Walk-through: changes to an antibody Fv against a DUF5666 domain-containing protein

The target is a DUF5666 domain-containing protein from Luteitalea.

Target sequence (possibly one domain of the protein): MRKFMLGVAAATLAFGTGLSAETKTVSGVLVDVTCNTKQGTEKATSEGHADCAASCAKKGSPLAVANDKGIYEVTGAWTENKNAKLIEFAGHKVEATGDVTEKDGKMIIAVSSIKMAH

Starting antibody Fv, numbered sequentially along each chain: VH: QVQLQQPGAELVKPGASVKLSCKASGYSFTKSYIHWVKQRPGRGLEWIGRIRVSVDITKYNEKFKSKATLTVDKPSSTAYMQLSSLTSEDSAVYYCARMQISSYGYIPYWGQGTTLTVSS VL: QAVVTQESALTTSPGETVTLTCRSSTGAVTDDHFANWVQEKPDHLFTGLIGGTSNRVPGVPARFSGSLIGDKAALTITGAQTEDEAIYFCALFHDTVWVFGGGTKLTVL

Predicted starting complex, target first:
């Protein structure tokens, strides 16, 4: 196998699996995962649900960036201390940057930074 | 009619604390932020901080972190700012202003301000 | 800390177009600064006009518009009226805090 034997670089090709993390910026509304599951993304991202998202975030509930492509569940250091750093963004449009992975059909973003978006 | 009612004046002694009130009416109080702003003659406007009413989460200008404490009383639709360890530098007009959750970055409605005088 | 700078005073006439500007010491003003424009009339009467750079507050006359022009936020009054004589403040969001400009006194003669 001349191609993979040159492939001292082939170990890098293993990054072609669905376990490969890619740093991306994801835009959407920061929602409570449970509310989005029960009520659908359209309602969960509505203005009427922004207080629900904030209240649930304060209790430590899992949060996600929700858009028309689905939800990206937020993980990592920003979720510590019952979402202390994320609460101010709950129910707002955001741009979240971080490592995106897919696990069992669910998108996950390990957020490194987040800001309010237009 | 959205309104933010503030007392017109407060007179206090140096070293005391004061709790300034801002009573909201004409909208859903919990679906808002209340901002607080300081105005001194010739000094323009200084943003003190804001509170997200539904969850009592505050953000402060670093300059005011040890001076001001923002709270809300949801049943009475009233926001409060407590100013501690008062000095003559705290003599100013203090405004509350409302930003809607749904209209982030808009500060459309302001109270008429409370004139605080700190005097020996 | 960031400094936000505005013209100290401008004079215009009824029917004229006037543009007020708002500059940040940290660099170009962008949509991420959520530029706000507020009007102060006598007896400390403050009214919000524009937020998020260009979004007019409901009920504000259409002659008021917000934009980015070059490195600055701008408030344009198209067809100024005598009642527009006021002090106009801008505020810019810098990461976690709002910073106000010094205000522009607009005179309409």
């Amino acid at each position: 196998m001349r191609k993979f034997m040159l492939g001292v670089a082939a170990a890098t090709l293993a990054f072609g699996t669905g376990l490969s993390a890619e740093t991306k910026t994801v835009s959407g509304v920061l929602v409570d995962v449970t509310c989005n599951t029960k009520q659908g993304t359209e309602k969960a991202t509505s203005e009427g649900h922004a207080d629900c998202a904030a209240s649930c975030a304060k209790k430590g509930s899992p949060l996600a960036v929700a858009n028309d492509k689905g939800i990206y569940e937020v993980t990592g250091a920003w979720t510590e201390n019952k979402n202390a750093k994320l609460i101010e963004f709950a129910g707002h449009k955001v741009e979240a940057t971080g490592d995106v992975t897919e696990k069992d059909g669910k998108m996950i973003i390990a957020v490194s930074s987040i800001k309010m978006a237009h | 009619q959205v309104q933010l009612q503030q007392p017109g004046a407060e007179l206090v002694k140096p070293g005391a604390s004061v709790k300034l009130s801002c009573k909201a009416s004409g909208y859903s109080f919990t679906k808002s932020y209340i901002h607080w702003v300081k105005q001194r003659p010739g000094r323009g406007l200084e943003w003190i901080g804001r509170i997200r009413v539904s969850v009592d989460i505050t953000k402060y200008n670093e300059k005011f972190k040890s001076k001001a404490t923002l709270t809300v009383d949801k049943p009475s639709s009233t926001a409060y700012m407590q100013l501690s360890s008062l000095t003559s530098e705290d003599s100013a007009v203090y405004y509350c202003a409302r930003m809607q959750i749904s209209s982030y970055g808009y500060i459309p409605y302001w109270g008429q301000g409370t004139t605080l005088t700190v005097s020996s | 800390q960031a400094v936000v700078t505005q013209e100290s005073a401008l004079t215009t006439s009824p029917g004229e177009t006037v543009t007020l500007t708002c500059r940040s010491s940290t660099g170009a003003v962008t949509d991420d600064h959520f530029a706000n424009w507020v009007q102060e009339k006598p007896d400390h009467l403050f009214t919000g006009l524009i937020g998020g750079t260009s979004n007019r507050v409901p009920g504000v006359p259409a002659r008021f518009s917000g934009s980015l022009i070059g490195d600055k936020a701008a408030l344009t009054i198209t067809g100024a009226q005598t009642e527009d004589e006021a002090i106009y403040f801008c505020a810019l969001f810098h990461d976690t805090v709002w910073v106000f400009g010094g205000g522009t006194k607009l005179t309409v003669l």

All structures and binding effects below are computed predictions, and only experiments could confirm them.

1. The first mutant carries one change, heavy-chain Y33→L. Y33 sits in CDR-H1, where it hydrogen-bonds to target H92 and packs against it. Predicted binding is reduced by a large margin, so the starting design remains the current lead. The model gives no trustworthy placement for L33. A likely reason is that leucine, lacking both ring and hydroxyl, cannot replace tyrosine's polar contact with H92.

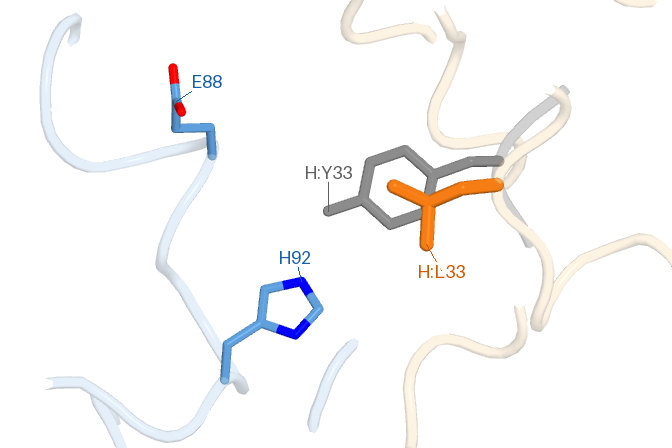
Heavy-chain Y33→L, with the old side chain in gray, the new one in orange and target residues E88 and H92 in blue. Here and below, any dashes link polar atoms that lie close in one sampled model; a bond that most other predictions lack is treated as absent in the text.

2. The next mutant combines heavy-chain Y33→H/I101→H/Y104→W. Y33 contacts target H92 as before. In CDR-H3, I101 also packs on H92, while Y104 lies against target M116. The mutant is inferior by the score, and the starting design stays in place. Its interface is not modelled reliably enough to read new contacts. Two added histidines near H92 may suit the site poorly, but the three changes cannot be separated.

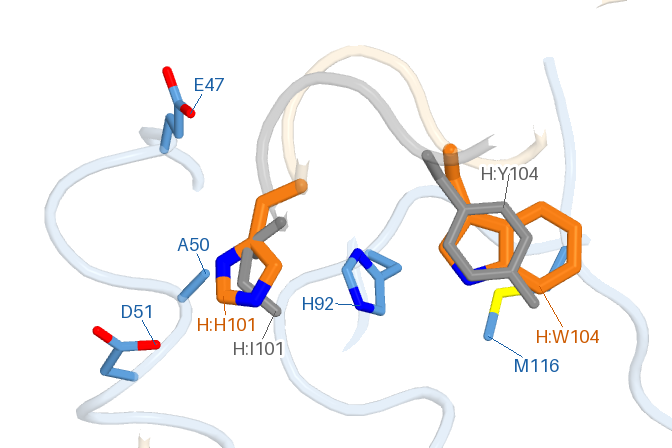
Heavy-chain I101→H and Y104→W, near target residues E47, A50, D51, H92 and M116.

3. This mutant joins heavy-chain Y33→L/Y104→W with light-chain D32→W. The heavy-chain pair touches H92 and M116, as described above. D32, in CDR-L1, forms a salt bridge with target K115. The combination is predicted to diminish binding severely, and the lead does not change. No dependable pose emerges. Tryptophan carries no charge to pair with K115, which may contribute, though the share of each change is unknown.

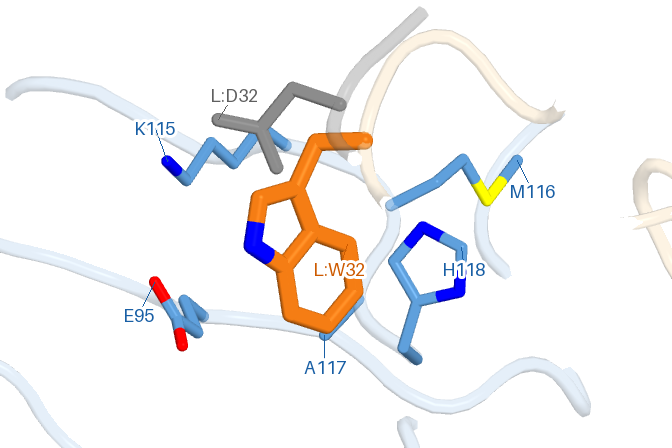
Light-chain D32→W laid onto the earlier design's pose, near target residues E95, K115, M116, A117 and H118.

4. Here the only change is heavy-chain I57→Y. I57 is in CDR-H2 and packs on target K58 and I87. The mutant is predicted to boost binding strongly and becomes the current lead. Y57 still packs on I87, now reaches E88, and hydrogen-bonds to the backbone of A84. Elsewhere, heavy-chain Y33 gains a hydrogen bond to the backbone of E88, and V55 packs on S55. Tyrosine probably helps by pairing a broad ring with a polar hydroxyl.

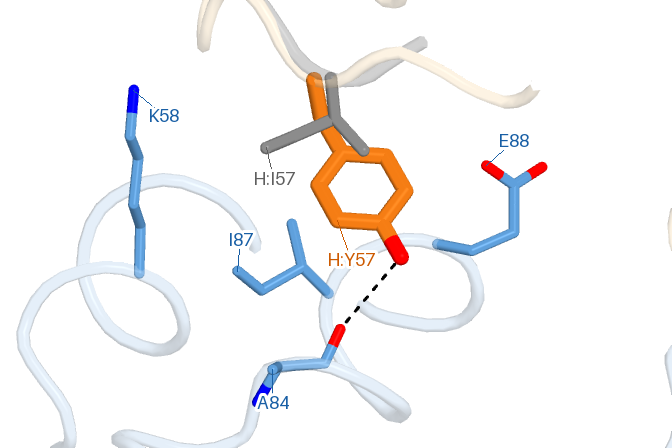
Heavy-chain I57→Y, near target residues K58, A84, I87 and E88.

5. The change is heavy-chain Q100→T, in CDR-H3. Q100 has no lasting contact with the target. Predicted binding is essentially unchanged, and the current lead is kept. T100 makes no steady contact either, which fits a position that does little directly at this interface.

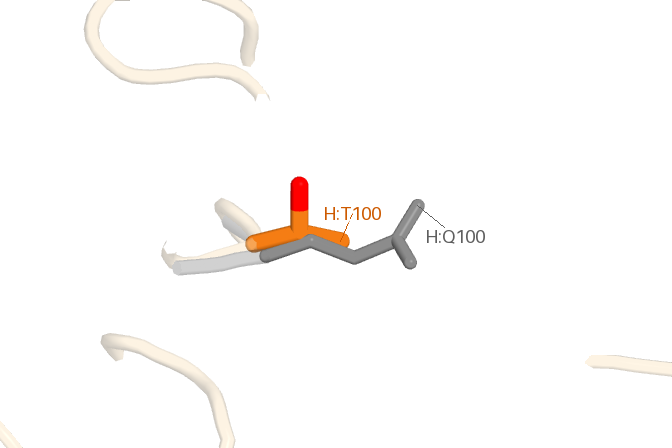
Heavy-chain Q100→T, with no target residue close enough to be drawn.

6. Three light-chain changes come together: D31→V/F34→Y/F93→Y. In CDR-L1, D31 packs on target H118, and F34 packs on M116, A117 and H118. F93, in CDR-L3, packs on M116. By the score the mutant is about level with the lead, which is retained. V31 keeps its packing and adds a hydrogen bond from its backbone to H118. Y34 still covers M116 and H118, but Y93 has only a marginal contact with M116. Heavy-chain Y104 now packs on E88. Y34 keeps an aromatic ring, which may help explain why so little is lost.

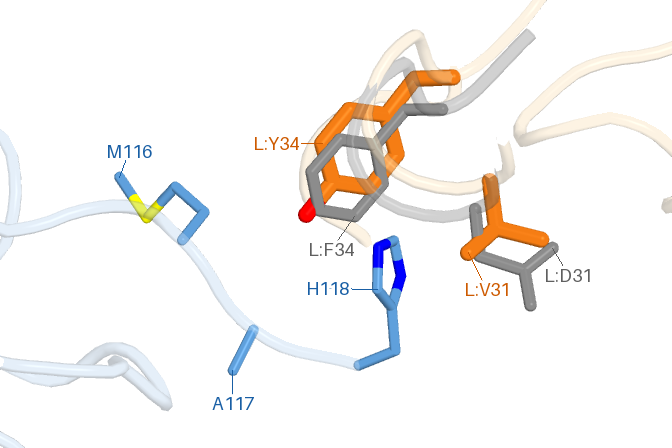
Light-chain D31→V and F34→Y, near target residues M116, A117 and H118.

7. This mutant has heavy-chain S102→P/Y104→P and light-chain F34→R. S102, in CDR-H3, hydrogen-bonds to target E47 and packs on it. Y104 packs on H92 and M116, and F34 on M116, A117 and H118. Predicted binding is reduced heavily, and the lead stands. The new side chains have no reliable placement. The prolines remove S102's hydroxyl and Y104's ring, while arginine puts charge where F34 was nonpolar; any of these could matter.

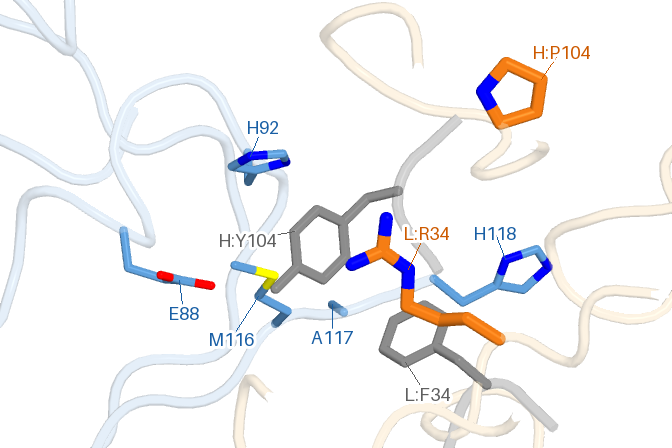
Light-chain F34→R and heavy-chain Y104→P, near target residues E88, H92, M116, A117 and H118.

8. The changes are heavy-chain S54→Y/D56→T and light-chain F34→V. In CDR-H2, S54 hydrogen-bonds to target D51 and packs on it, while D56 only grazes K58. F34 packs on M116, A117 and H118. The mutant is inferior by the score and is set aside. Y54 still packs on D51 but loses the hydrogen bond, whereas T56 gains one to K58. V34 keeps only H118, and light-chain D32 loses a hydrogen bond to H118. Valine's smaller, non-aromatic side chain may leave M116 less covered, but the effects cannot be untangled.

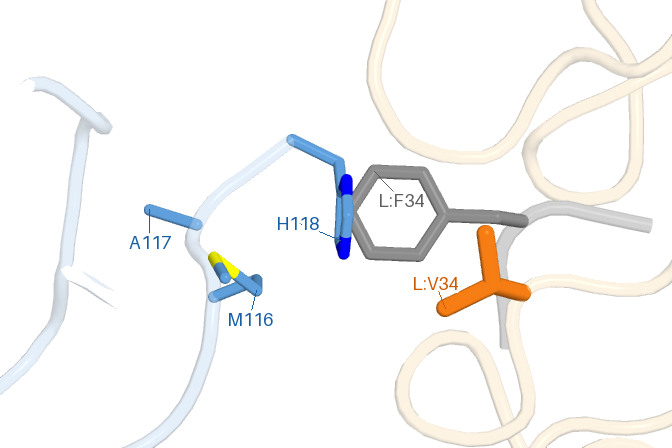
Light-chain F34→V, near target residues M116, A117 and H118.

9. Three heavy-chain changes are made: Y33→H/R50→S/S102→T. Y33 hydrogen-bonds to H92 and to the backbone of E88. R50, in CDR-H2, forms a salt bridge with E88, and S102 hydrogen-bonds to E47 and packs on it. Binding is predicted to diminish greatly, so the lead holds. H33 has only a slight contact with H92, S50 has no steady one, and T102 packs on E47 without the hydrogen bond. K59 gains a salt bridge with E88. Losing R50's positive charge opposite E88 is one plausible cause among three.

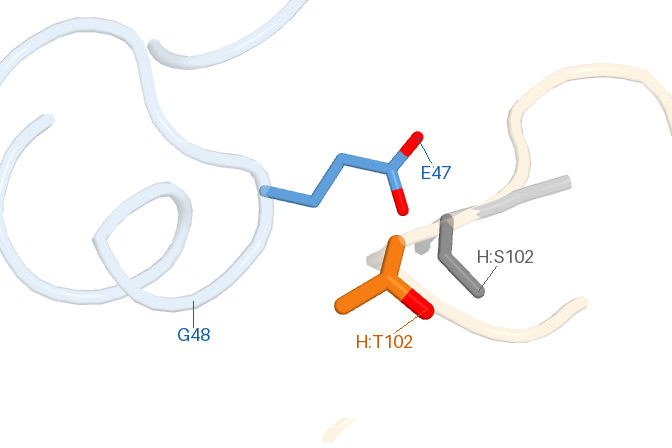
Heavy-chain S102→T, near target residues E47 and G48.

10. The changes are heavy-chain V53→I/Y106→E and light-chain V97→L, in CDR-H2, CDR-H3 and CDR-L3. None of the three old residues steadily touches the target. Predicted binding is improved, and this mutant becomes the current lead. The new residues make no steady contact either, and heavy-chain Y33 even loses its hydrogen bond to the backbone of E88. The contacts therefore do not explain the gain, and no single change can be credited.

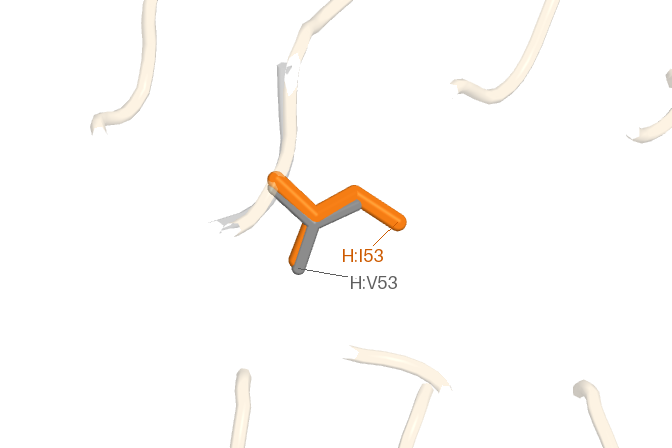
Heavy-chain V53→I, with no target residue close enough to be drawn.

11. Heavy-chain S28→T/Q100→T/I107→D are combined, the first in CDR-H1 and the others in CDR-H3. All three old residues lack steady target contacts. The mutant is superior by the score and takes over as the current lead. The new residues remain out of contact, but CDR-H3 is rearranged: I101 now packs on M116, and S102 on H92 and M116. S102 gives up its packing on E47, and Y104 its packing on M116. Q100→T made little difference alone in an earlier lead; beyond that, the cause is unclear.

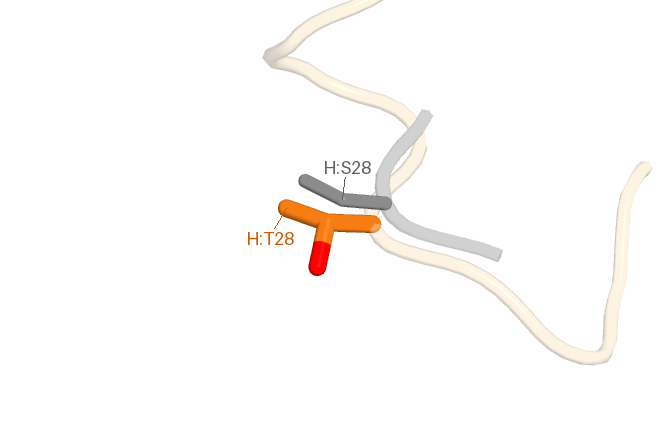
Heavy-chain S28→T, with no target residue close enough to be drawn.

12. This mutant has heavy-chain R52→E/V55→L/S103→G. In CDR-H2, R52 forms a salt bridge with target D51, hydrogen-bonds to the backbone of A50, I87 and A90, and packs on A54. V55 packs on A54 and S55, and its backbone hydrogen-bonds to K58. S103, in CDR-H3, hydrogen-bonds to the backbone of K93. Predicted binding is reduced drastically, and the lead is unchanged. No confident arrangement is modelled. E52 would place a negative charge near D51, a likely problem, though all three changes may contribute.

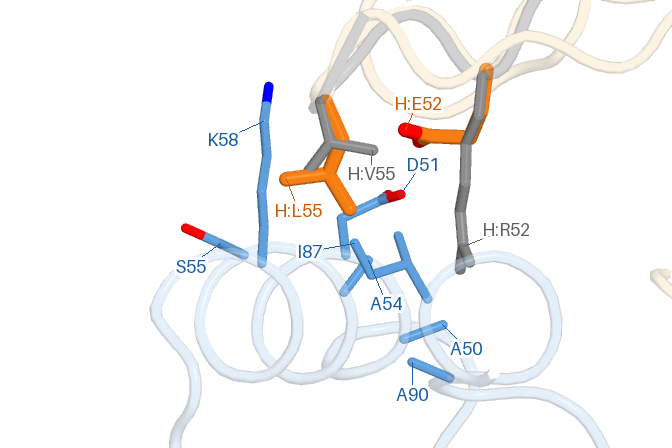
Heavy-chain R52→E and V55→L laid onto the earlier design's pose, near target residues A50, D51, A54, S55, K58, I87 and A90.

13. Heavy-chain Y57→I is the single change. In the current lead, Y57 packs on I87 and E88 and hydrogen-bonds to E88. The mutant is far inferior by the score, so Y57 stays. I57 still packs on I87 but loses E88, and R50 loses its salt bridge with E88. S102 gains a hydrogen bond to H92. Isoleucine can meet I87 but has no polar group for E88, consistent with the earlier gain from tyrosine here.

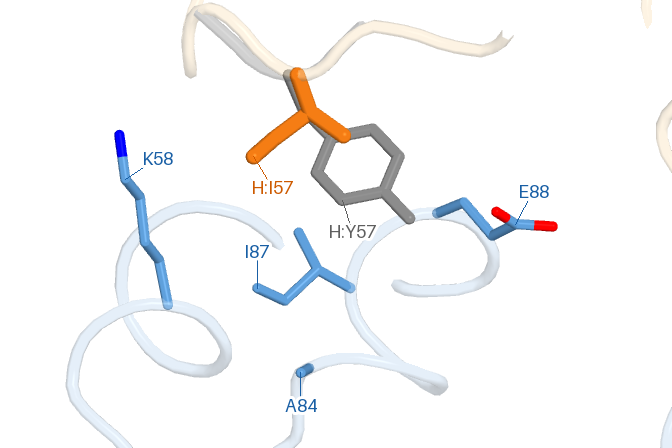
Heavy-chain Y57→I, near target residues K58, A84, I87 and E88.

14. The lone change is heavy-chain V55→Q. V55 packs on A54 and S55, with its backbone hydrogen-bonded to K58. Predicted binding is sharply reduced, and the lead is kept. The model does not place Q55 with confidence. Glutamine is longer and more polar than valine, so it probably fits poorly beside these small residues.

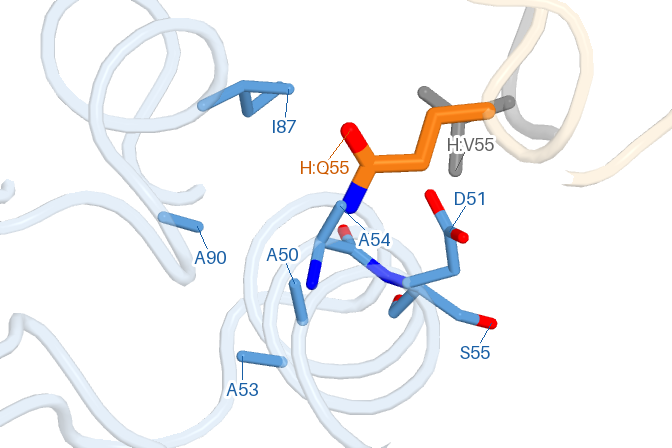
Heavy-chain V55→Q laid onto the earlier design's pose, near target residues A50, D51, A53, A54, S55, I87 and A90.

15. Light-chain F34→L is tested by itself. F34 packs on M116, A117 and H118. The mutant is predicted to diminish binding strongly and is not carried forward. L34 keeps only H118. On the heavy chain, Y57 loses its hydrogen bond to E88, and I101 and S102 lose M116; S102 gains a hydrogen bond to H92, and Y104 packs on E47. Leucine is nonpolar but lacks a ring, which suggests that aromatic surface matters here.

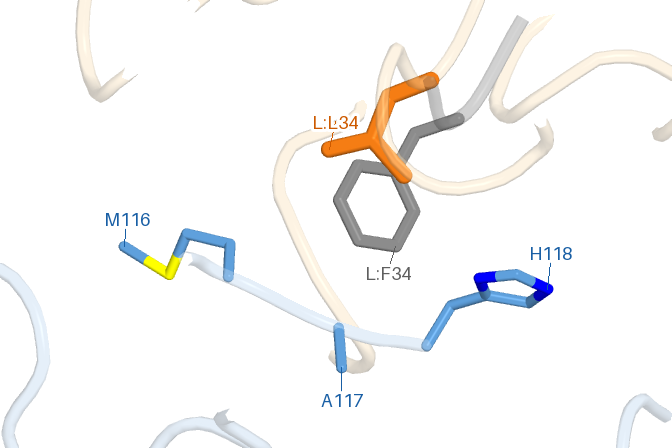
Light-chain F34→L, near target residues M116, A117 and H118.

16. The change is heavy-chain Y33→E. Y33 hydrogen-bonds to H92 and packs on it. Predicted binding is reduced, and the current lead remains. E33 has only a faint contact with H92. S102 loses its packing on M116 and its hydrogen bond to the backbone of A117, while Y104 swaps a hydrogen bond to D51 for packing on E47. Glutamate lacks tyrosine's ring and brings a negative charge into a region that includes E88, a plausible drawback.

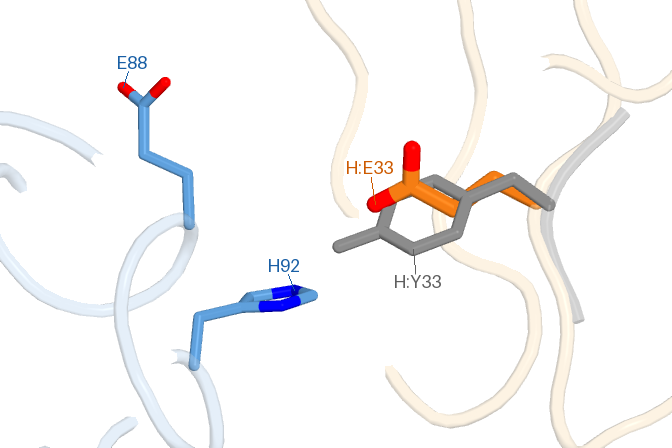
Heavy-chain Y33→E, near target residues E88 and H92.

The overall best is the mutant from paragraph 11, predicted to be far superior to the starting design. It carries heavy-chain S28→T/V53→I/I57→Y/Q100→T/Y106→E/I107→D and light-chain V97→L.

Final design: VH: QVQLQQPGAELVKPGASVKLSCKASGYTFTKSYIHWVKQRPGRGLEWIGRIRISVDYTKYNEKFKSKATLTVDKPSSTAYMQLSSLTSEDSAVYYCARMTISSYGEDPYWGQGTTLTVSS VL: QAVVTQESALTTSPGETVTLTCRSSTGAVTDDHFANWVQEKPDHLFTGLIGGTSNRVPGVPARFSGSLIGDKAALTITGAQTEDEAIYFCALFHDTLWVFGGGTKLTVL

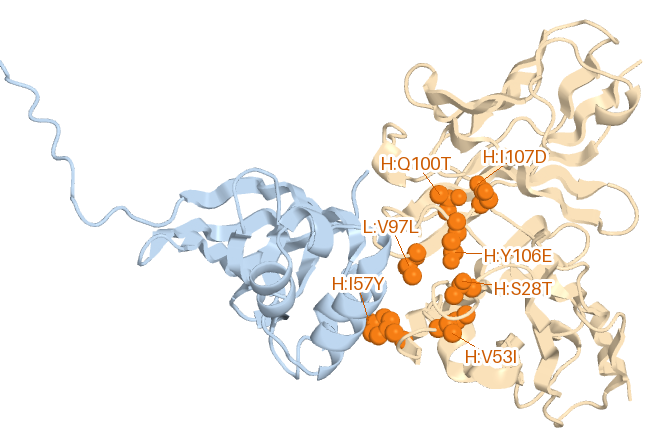
The whole final complex, with the target in pale blue, the binder in pale orange and the side chains that differ from the start as orange spheres.

What this target wants from a binder, according to the predictions, is mostly a well-matched heavy chain supported by an aromatic light-chain contact.

At heavy-chain 57, the predictions favor tyrosine, which can cover I87 and also bond near E88; isoleucine does much worse in the reverse test. At heavy-chain 33, keep tyrosine against H92: leucine and glutamate each lose alone, and histidine appears only in losing combinations. At heavy-chain 55, keep compact, nonpolar valine beside A54 and S55. Glutamine fails alone; leucine fails only in company, so its own effect is uncertain.

At light-chain 34, the predictions favor an aromatic side chain over M116, A117 and H118. Leucine fails alone, valine and arginine lose in combinations, and tyrosine appears in a mutant that holds level.

Charge should probably complement the target: arginine at heavy-chain 50 and 52 faces E88 and D51, and aspartate at light-chain 32 faces K115. These positions were changed only alongside others, so the advice is tentative. The same caution applies to keeping serine at heavy-chain 54, 102 and 103 and tyrosine at 104.

Finally, residues away from the target can still matter. Two sets of such changes improve the prediction, but the contacts do not show why, so they are better treated as leads to test than as rules.